The target is Spore-associated protein A from Streptomyces: MATFGTVAGIAAASVIAVPGTADAATAGAYNGVCGPGFVVIDSLPVGNEGTVYLTYQKSSGSNCAVSVRKGTGGPIAMAVSLARSDDPSTRISDEGDYTTYAGPVWVNARGACVDWGGVVGAGYSHRENDHCG

The starting design is a 64-residue minibinder: DNEEKIKQLNELRRKFKSGEISKEEAKKVLEKEKEEAEKETDFVSYMQLVIINFIQKLVEKAPQ

Predicted structure:
Amino acid sequence: MATFGTVAGIAAASVIAVPGTADAATAGAYNGVCGPGFVVIDSLPVGNEGTVYLTYQKSSGSNCAVSVRKGTGGPIAMAVSLARSDDPSTRISDEGDYTTYAGPVWVNARGACVDWGGVVGAGYSHRENDHCG
Amino acid sequence: DNEEKIKQLNELRRKFKSGEISKEEAKKVLEKEKEEAEKETDFVSYMQLVIINFIQKLVEKAPQ
């Protein structure tokens, strides 16, 4: 629950379903959950229902991915997956019935390409052998 | 191909939700698709399994 909005008296908070900050960010925008130092380096639309973001942290050489929903409402099917392209055993995923986002998931991909993708409702996107480094 | 498989799964979902196919028909198709996707270990096949699992949950919760 957004604790900051309960005192306002303007009950407009009824349209805010995002946990944590009272940020009225554009629907589907990257929400920062990968943590400090992770910078968005790519994104893919996931149908018309959301966006999957790929981030990178220079200090560790790690990638992080998150799928973010555009719409609002009750829980829908959401997933995000990330792996080193050269090692399927590194594949890490978060999947469930979520209201706002799936993830974050992290992989150390130093020296490798990544496979990454997401599901939001009926939407799906992925890339393979991407962002090699 | 893999993109065509994803389109087919989404069409299955649409047909089930509209009532064009029954719960039993959807279950049968989904089990077949699941078995096929489980034969591979590549990233795309994994993503197909994720989608299949979501549709299976939808079908199992439906009254008919």

The site lies mostly across the target's beta strands. Small and nonpolar residues such as A77, S81, G117, V119 and the loop residue A122 share it with the rings of W116, Y124 and H126 and the charges of R91, E95, D97 and D115. Residues numbered above 64 here are the target's, and the rest are the binder's.

Every structure and binding outcome below is predicted by a model, not measured. Each step alters the incumbent, the best design so far, beginning with one that the model cannot place reliably on the target.

## Step 1: N10L

What does N10L do in the binder's first helix? Predicted affinity increases sharply, and this becomes the incumbent. The binder now has a defined position, with L10 against target A122. Trading a polar amide for a hydrocarbon probably suits this small nonpolar spot, since leucine can be buried without needing hydrogen-bond partners.

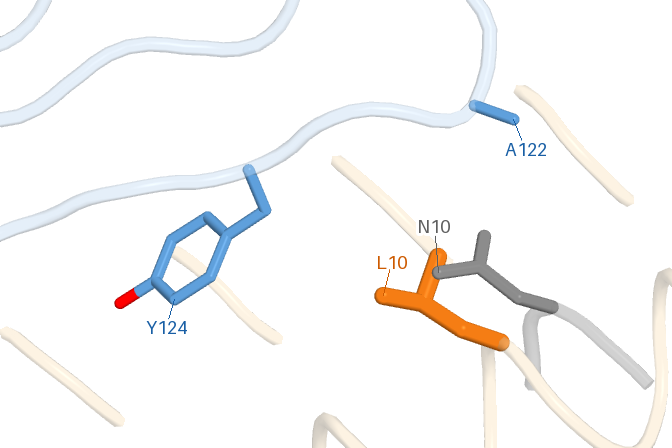
N10L is shown with the old side chain in gray, the new one in orange, and target A122 and Y124 in blue. Here and below, any dashes link polar atoms that lie close in one sampled model; a bond that most other predictions lack is treated as absent in the text.

## Step 2: R13E+F43D

How does R13E+F43D, which puts acids in helices 1 and 3, fare? It is expected to be a much weaker binder and is dropped. In the incumbent, R13 touches target A122, while F43 rests among residues including S81, D115, W116 and H126. The variant cannot be placed reliably. An aspartate near target D115 could be repelled, but either change may be responsible.

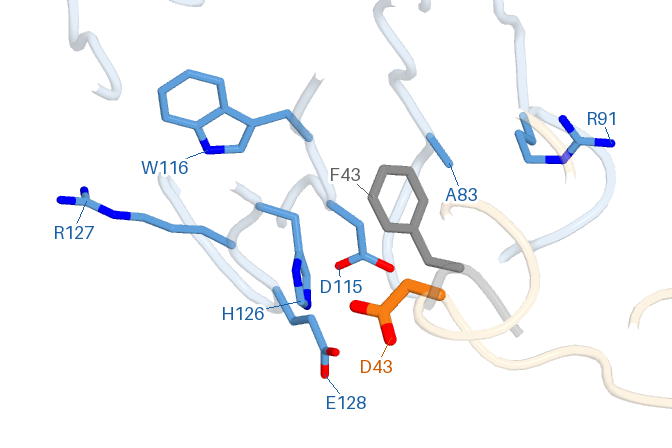
F43D is shown with target residues including D115, W116 and H126.

## Step 3: F43R+I51S

What about F43R+I51S, both in helix 3? Predicted affinity decreases steeply, so the incumbent stays. The pair removes the F43 ring along with the isoleucine that meets target V119 and Y124, and no dependable binding position remains. Lost nonpolar contact is a plausible cause at either position.

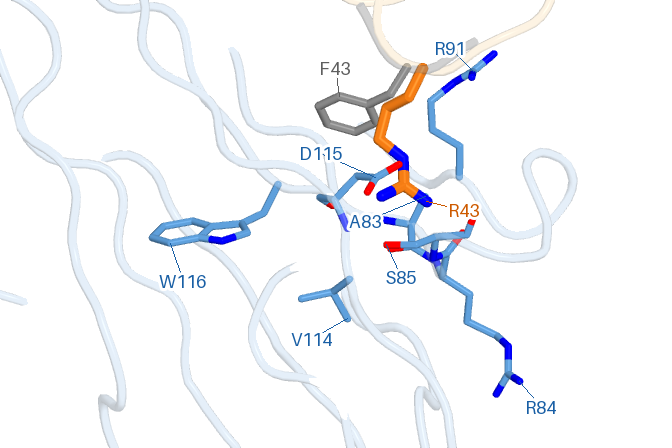
F43R is laid onto the earlier design's pose, near target R91, D115 and W116.

## Step 4: V44T+I51L

Does V44T+I51L, also in helix 3, make a difference? Predicted affinity increases, and both changes carry forward. T44 lies against target H126, as valine did. L51 keeps the contact with target V119 but gives up Y124.

Elsewhere, binder E3 moves from target H126 to Y124, L10 reaches V119, and M47 meets G117. The gain may come from this resettling, though neither change can be credited alone.

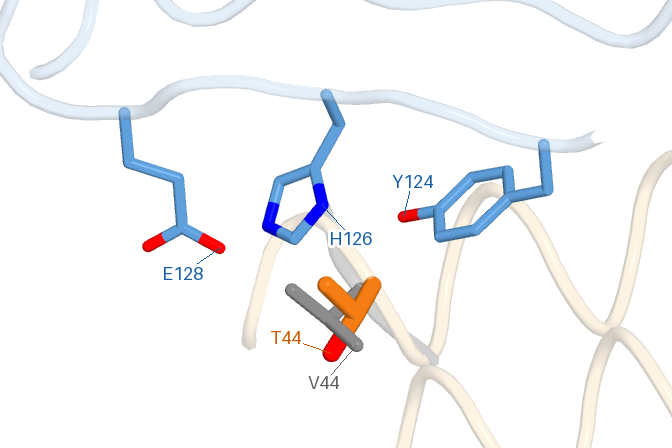
V44T appears beside target Y124, H126 and E128.

## Step 5: D42Q+L51Y

What happens with D42Q+L51Y, in helix 3 and the loop before it? The variant is expected to bind far more weakly and is set aside. D42 only grazes target R91 in the incumbent, whereas L51 sits against V119. After the changes, the model finds no convincing placement. Tyrosine may be too bulky at 51, although the loop change could also contribute.

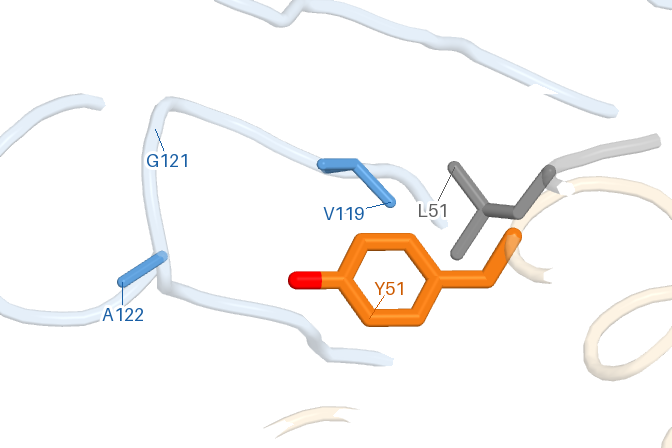
L51Y is drawn with target V119, G121 and A122.

## Step 6: I6L+F43G

Where does I6L+F43G, in helices 1 and 3, lead? Predicted affinity decreases greatly, and neither change is kept. Beforehand, I6 leans on target Y124 and F43 fills the patch around W116 and H126; afterward, the binder's position is uncertain. Glycine removes the whole ring and tends to loosen helices, making it the likelier cause.

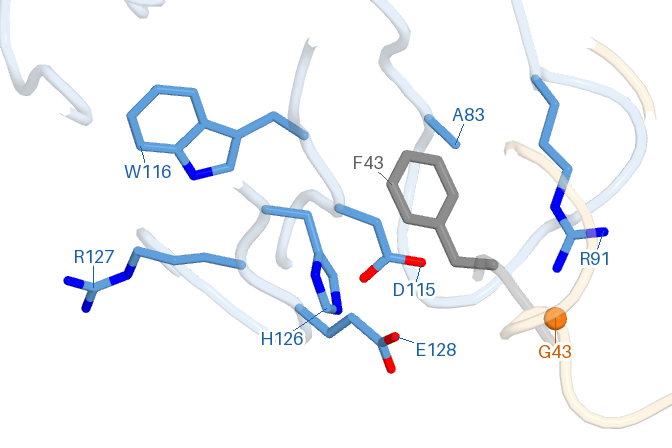
F43G is overlaid on the earlier design's pose, with target D115, W116 and H126.

## Step 7: V29I+T41D

What is the effect of V29I+T41D, in helix 2 and the following loop? Predicted affinity is essentially unchanged, and the incumbent stays. Neither residue at 29 touches the target consistently. D41 preserves threonine's backbone hydrogen bond to target R91 and adds a salt bridge to it. That brings no evident gain, perhaps because pairing charges costs them favorable contact with water.

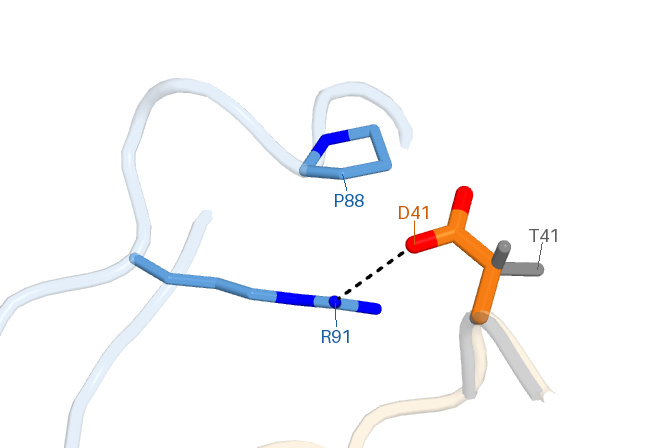
T41D is shown next to target P88 and R91.

## Step 8: F43R

What does F43R do by itself in helix 3? It gives a large decrease in predicted affinity, so F43 remains. Phenylalanine contacts target S81, A83, D115, W116, H126 and E128, while the arginine variant has no reliable placement. This isolates position 43 as important. Despite its acids, the patch appears to favor a flat, nonpolar ring over a flexible positive side chain.

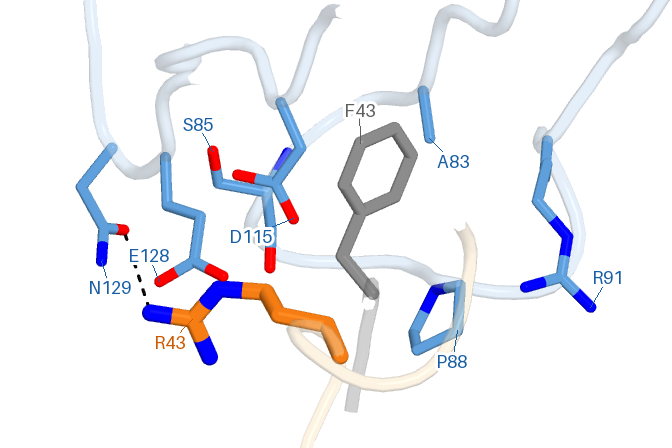
F43R appears with target residues including R91, D115 and E128.

## Step 9: L10F+F43Y

How does the design respond to L10F+F43Y, in helices 1 and 3? A far weaker binder is expected, and the pair is discarded. The incumbent sets L10 against target V119 and A122, and F43 against the W116 patch, but the model cannot settle on a position for the variant. Both side chains grow, so crowding at either spot is possible, as is a cost for burying tyrosine's hydroxyl.

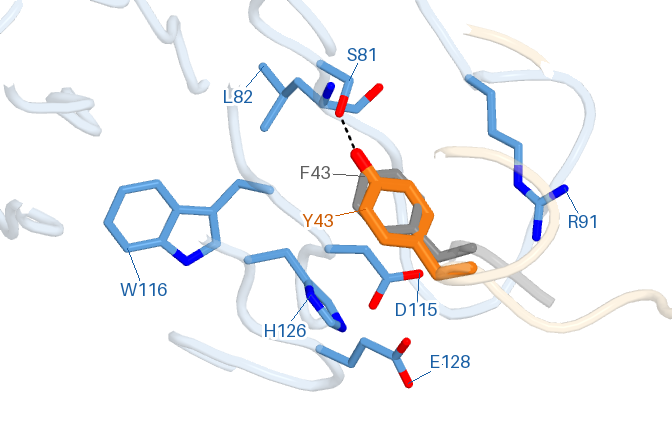
F43Y is drawn among target S81, D115, W116 and H126.

## Step 10: D42S

Does D42S, in the loop before helix 3, matter? Predicted affinity decreases, and D42 stays. Where aspartate only brushes target R91, serine makes a backbone hydrogen bond to it. Binder R13 also gains contact with target A122, F43 with R91, and T44 with E128 through a backbone hydrogen bond.

However, L10 leaves target V119 and A122, and E3 leaves Y124. Those losses along helix 1 seem to outweigh the gains.

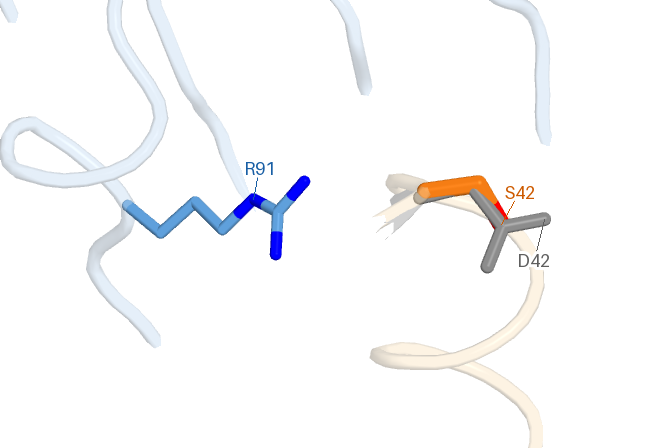
D42S is shown with target R91.

## Step 11: L51I+F54L

What comes of L51I+F54L in helix 3? This is expected to be a stronger binder and becomes the incumbent. Position 51 returns to isoleucine, still against target V119. L54 retains phenylalanine's contacts with target A77, E95 and G96, but not D97.

Binder N53 now hydrogen-bonds to target E95, and K57 to its backbone, while F43 loses A83 and M47 loses G117 and G118. The smaller leucine may let this end of the helix approach E95, though the two changes are not tested separately.

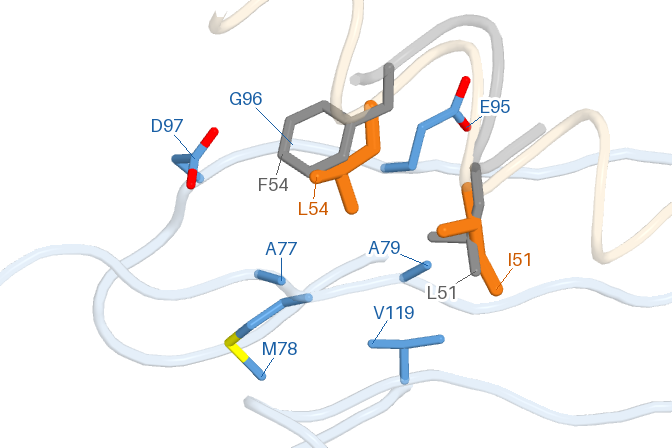
L51I+F54L is shown with target residues including A77, E95, G96 and V119.

## Step 12: L10Y+F43H

What follows from L10Y+F43H, in helices 1 and 3? Predicted affinity decreases sharply, leaving the incumbent in place. Y10 keeps target A122 but swaps V119 for Y124. H43 hydrogen-bonds to target D115 and N129 and still touches E128, giving up S81, W116 and H126.

The binder shifts, with E3 gaining hydrogen bonds to target Y124 and H126, R13 losing A77 and D97, and T41 losing R91. The new polar bonds apparently cannot replace the original fit.

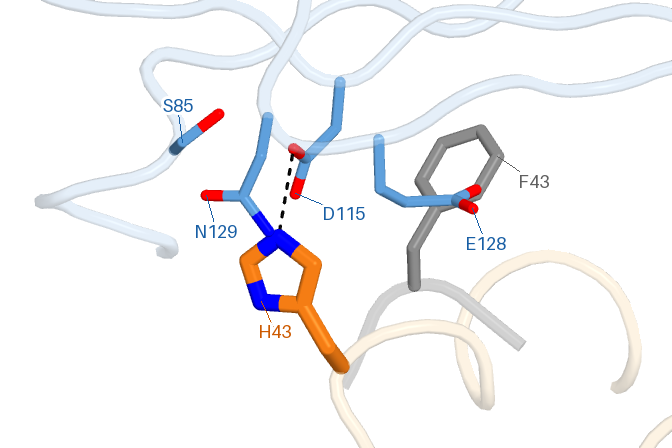
F43H is shown with the old binder laid onto the new pose, near target D115, E128 and N129.

## Step 13: Y46E+K57R

How does Y46E+K57R play out in helix 3? The design is expected to bind much more weakly and is not kept. Y46 lies along target R91 and hydrogen-bonds to S93. E46 gives up S93 but adds a salt bridge and a backbone hydrogen bond to R91. Binder T41 loses its bond to R91, and V50 leaves S93. Since R57 preserves lysine's bonds to target E95, suspicion falls on position 46.

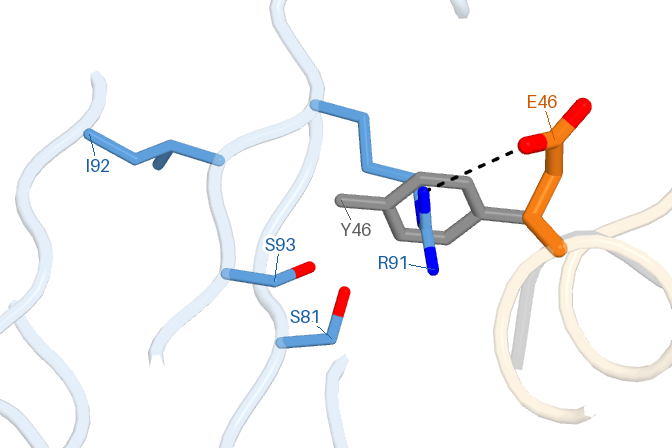
Y46E appears alongside target S81, R91, I92 and S93.

## Step 14: L54R+L58Y

And L54R+L58Y, toward the end of helix 3? There is a large decrease in predicted affinity, and the incumbent holds. R54 keeps leucine's contacts with target A77 and G96 and forms salt bridges with E95 and D97. L58 grazes target D97, while Y58 makes no lasting contact. Helix 1 loses contacts from E3 to target Y124, L10 to V119, and R13 to A77, suggesting that the larger residues disturb the wider fit.

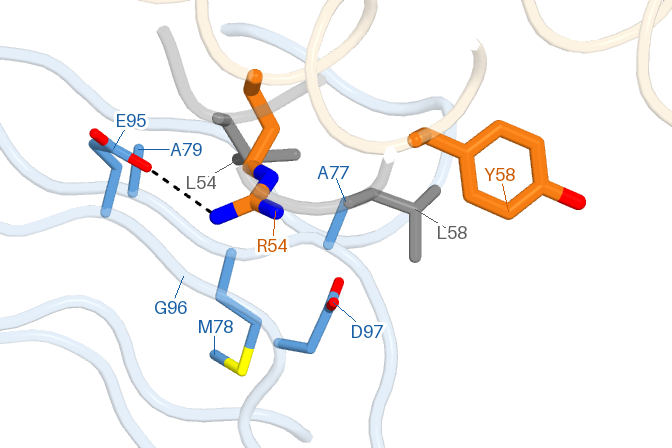
L54R+L58Y is drawn with target A77, E95, G96 and D97.

## Step 15: I6E+F43Q

What does I6E+F43Q bring to helices 1 and 3? Predicted affinity decreases heavily, and both changes are dropped. With I6 no longer available to cover target Y124, nor F43 to cover W116 and H126, the binder has no trustworthy placement. Polar side chains probably serve these ring surfaces poorly, though their separate effects are unknown.

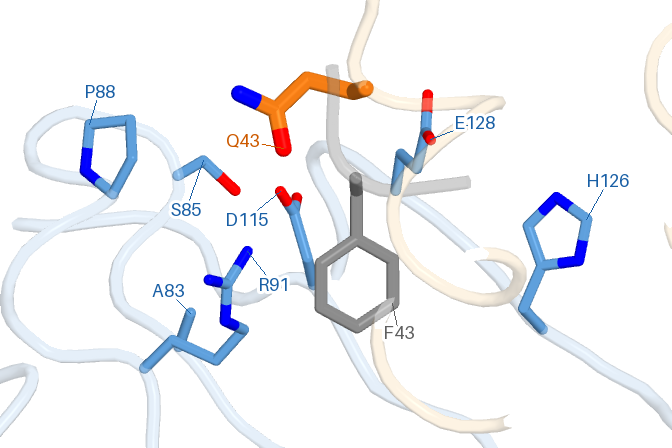
F43Q is shown near target R91, D115, H126 and E128.

## Step 16: L58K

How does L58K, late in helix 3, compare? It is expected to be a weaker binder, so L58 stays. Lysine turns a glancing contact with target D97 into a salt bridge, while binder E3 loses target Y124. These contacts do not clearly explain the decrease.

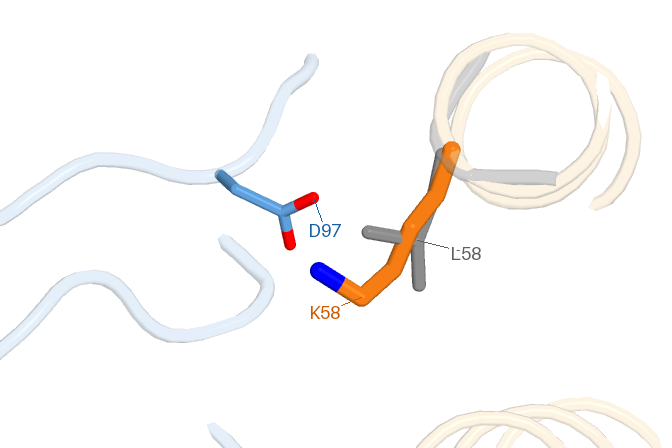
L58K is pictured with target D97.

## Step 17: Y46E

What does Y46E do alone in helix 3? Predicted affinity decreases greatly, and tyrosine is retained. Glutamate still touches target R91 but lacks the hydrogen bond to S93. Again, binder T41 loses its bond to R91 and V50 leaves S93. This change is thus enough for a large loss without K57R, probably because tyrosine's ring and hydroxyl together help seat the neighboring residues.

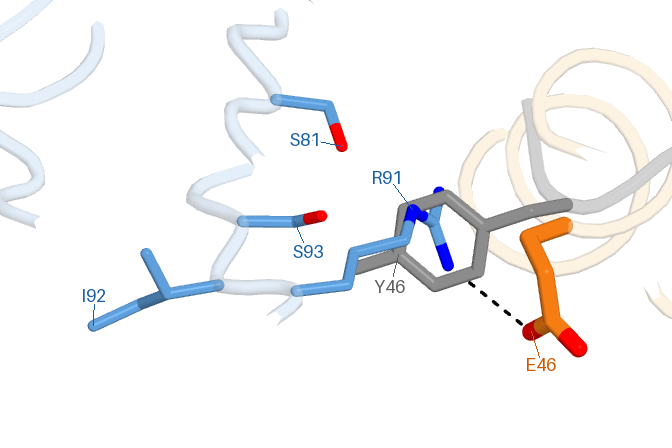
Y46E is drawn with target S81, R91, I92 and S93.

## Step 18: Y46Q+M47F

What about Y46Q+M47F, at adjacent positions in helix 3? Predicted affinity decreases, and the incumbent stands. Q46 touches and hydrogen-bonds to target R91 but loses S93. F47 keeps methionine's contacts with target S81 and Y124 and extends to A79, V80 and G117 through V119.

Binder F43 gains target L82 and A83, but the hydrogen bonds from T41 to R91 and from K57 to the E95 backbone disappear. Broader coverage seems not to repay the lost bonds.

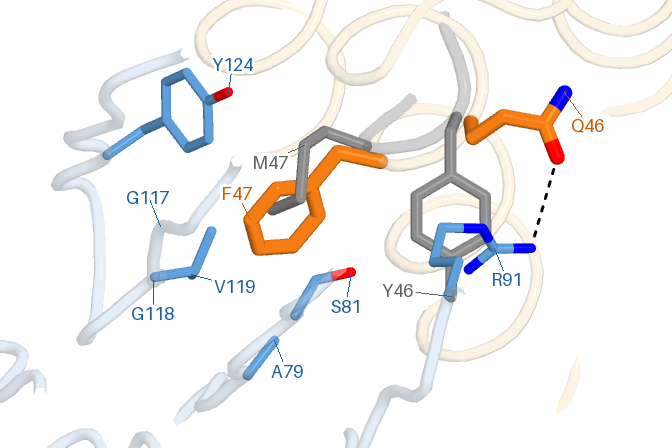
Y46Q+M47F is shown with target residues including S81, R91, V119 and Y124.

## The resulting design

The best design overall comes from step 11 and differs from the start by N10L+V44T+F54L. It is expected to be a far stronger binder than the starting design.

Its sequence is: DNEEKIKQLLELRRKFKSGEISKEEAKKVLEKEKEEAEKETDFTSYMQLVIINLIQKLVEKAPQ

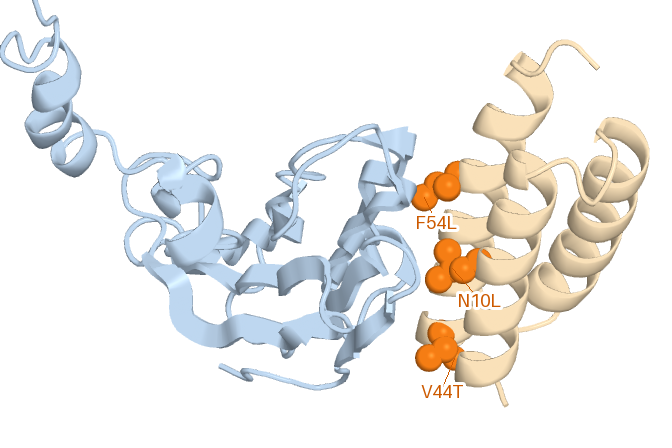
The whole final complex has the target in pale blue and the binder in pale orange, with side chains that differ from the start as orange spheres.

## What this target wants

The predictions favor a close, largely nonpolar fit from binder helices 1 and 3. Single changes give the clearest support for leucine at 10, against target V119 and A122; phenylalanine at 43, on the patch around W116 and H126; and tyrosine at 46, lying along R91 and bonding to S93.

Paired changes suggest, less firmly, aliphatic side chains elsewhere: isoleucine or leucine at 51 against target V119, and leucine at 54 over A77 and G96. In the favored design, binder E3, I6 and M47 cover target Y124, and T44 meets H126. Polar links complete the interface, from T41 to target R91, R13 to D97, and N53 and K57 to E95.

The predictions disfavor arginine at 43 and glutamate at 46, and every pair that replaces F43 or puts serine or tyrosine at 51 also fares poorly. Variants with added salt bridges at 41, 46, 54 or 58 bring no predicted gain. A new polar contact is best judged by whether helix 1 and the aromatic residues of helix 3 stay seated.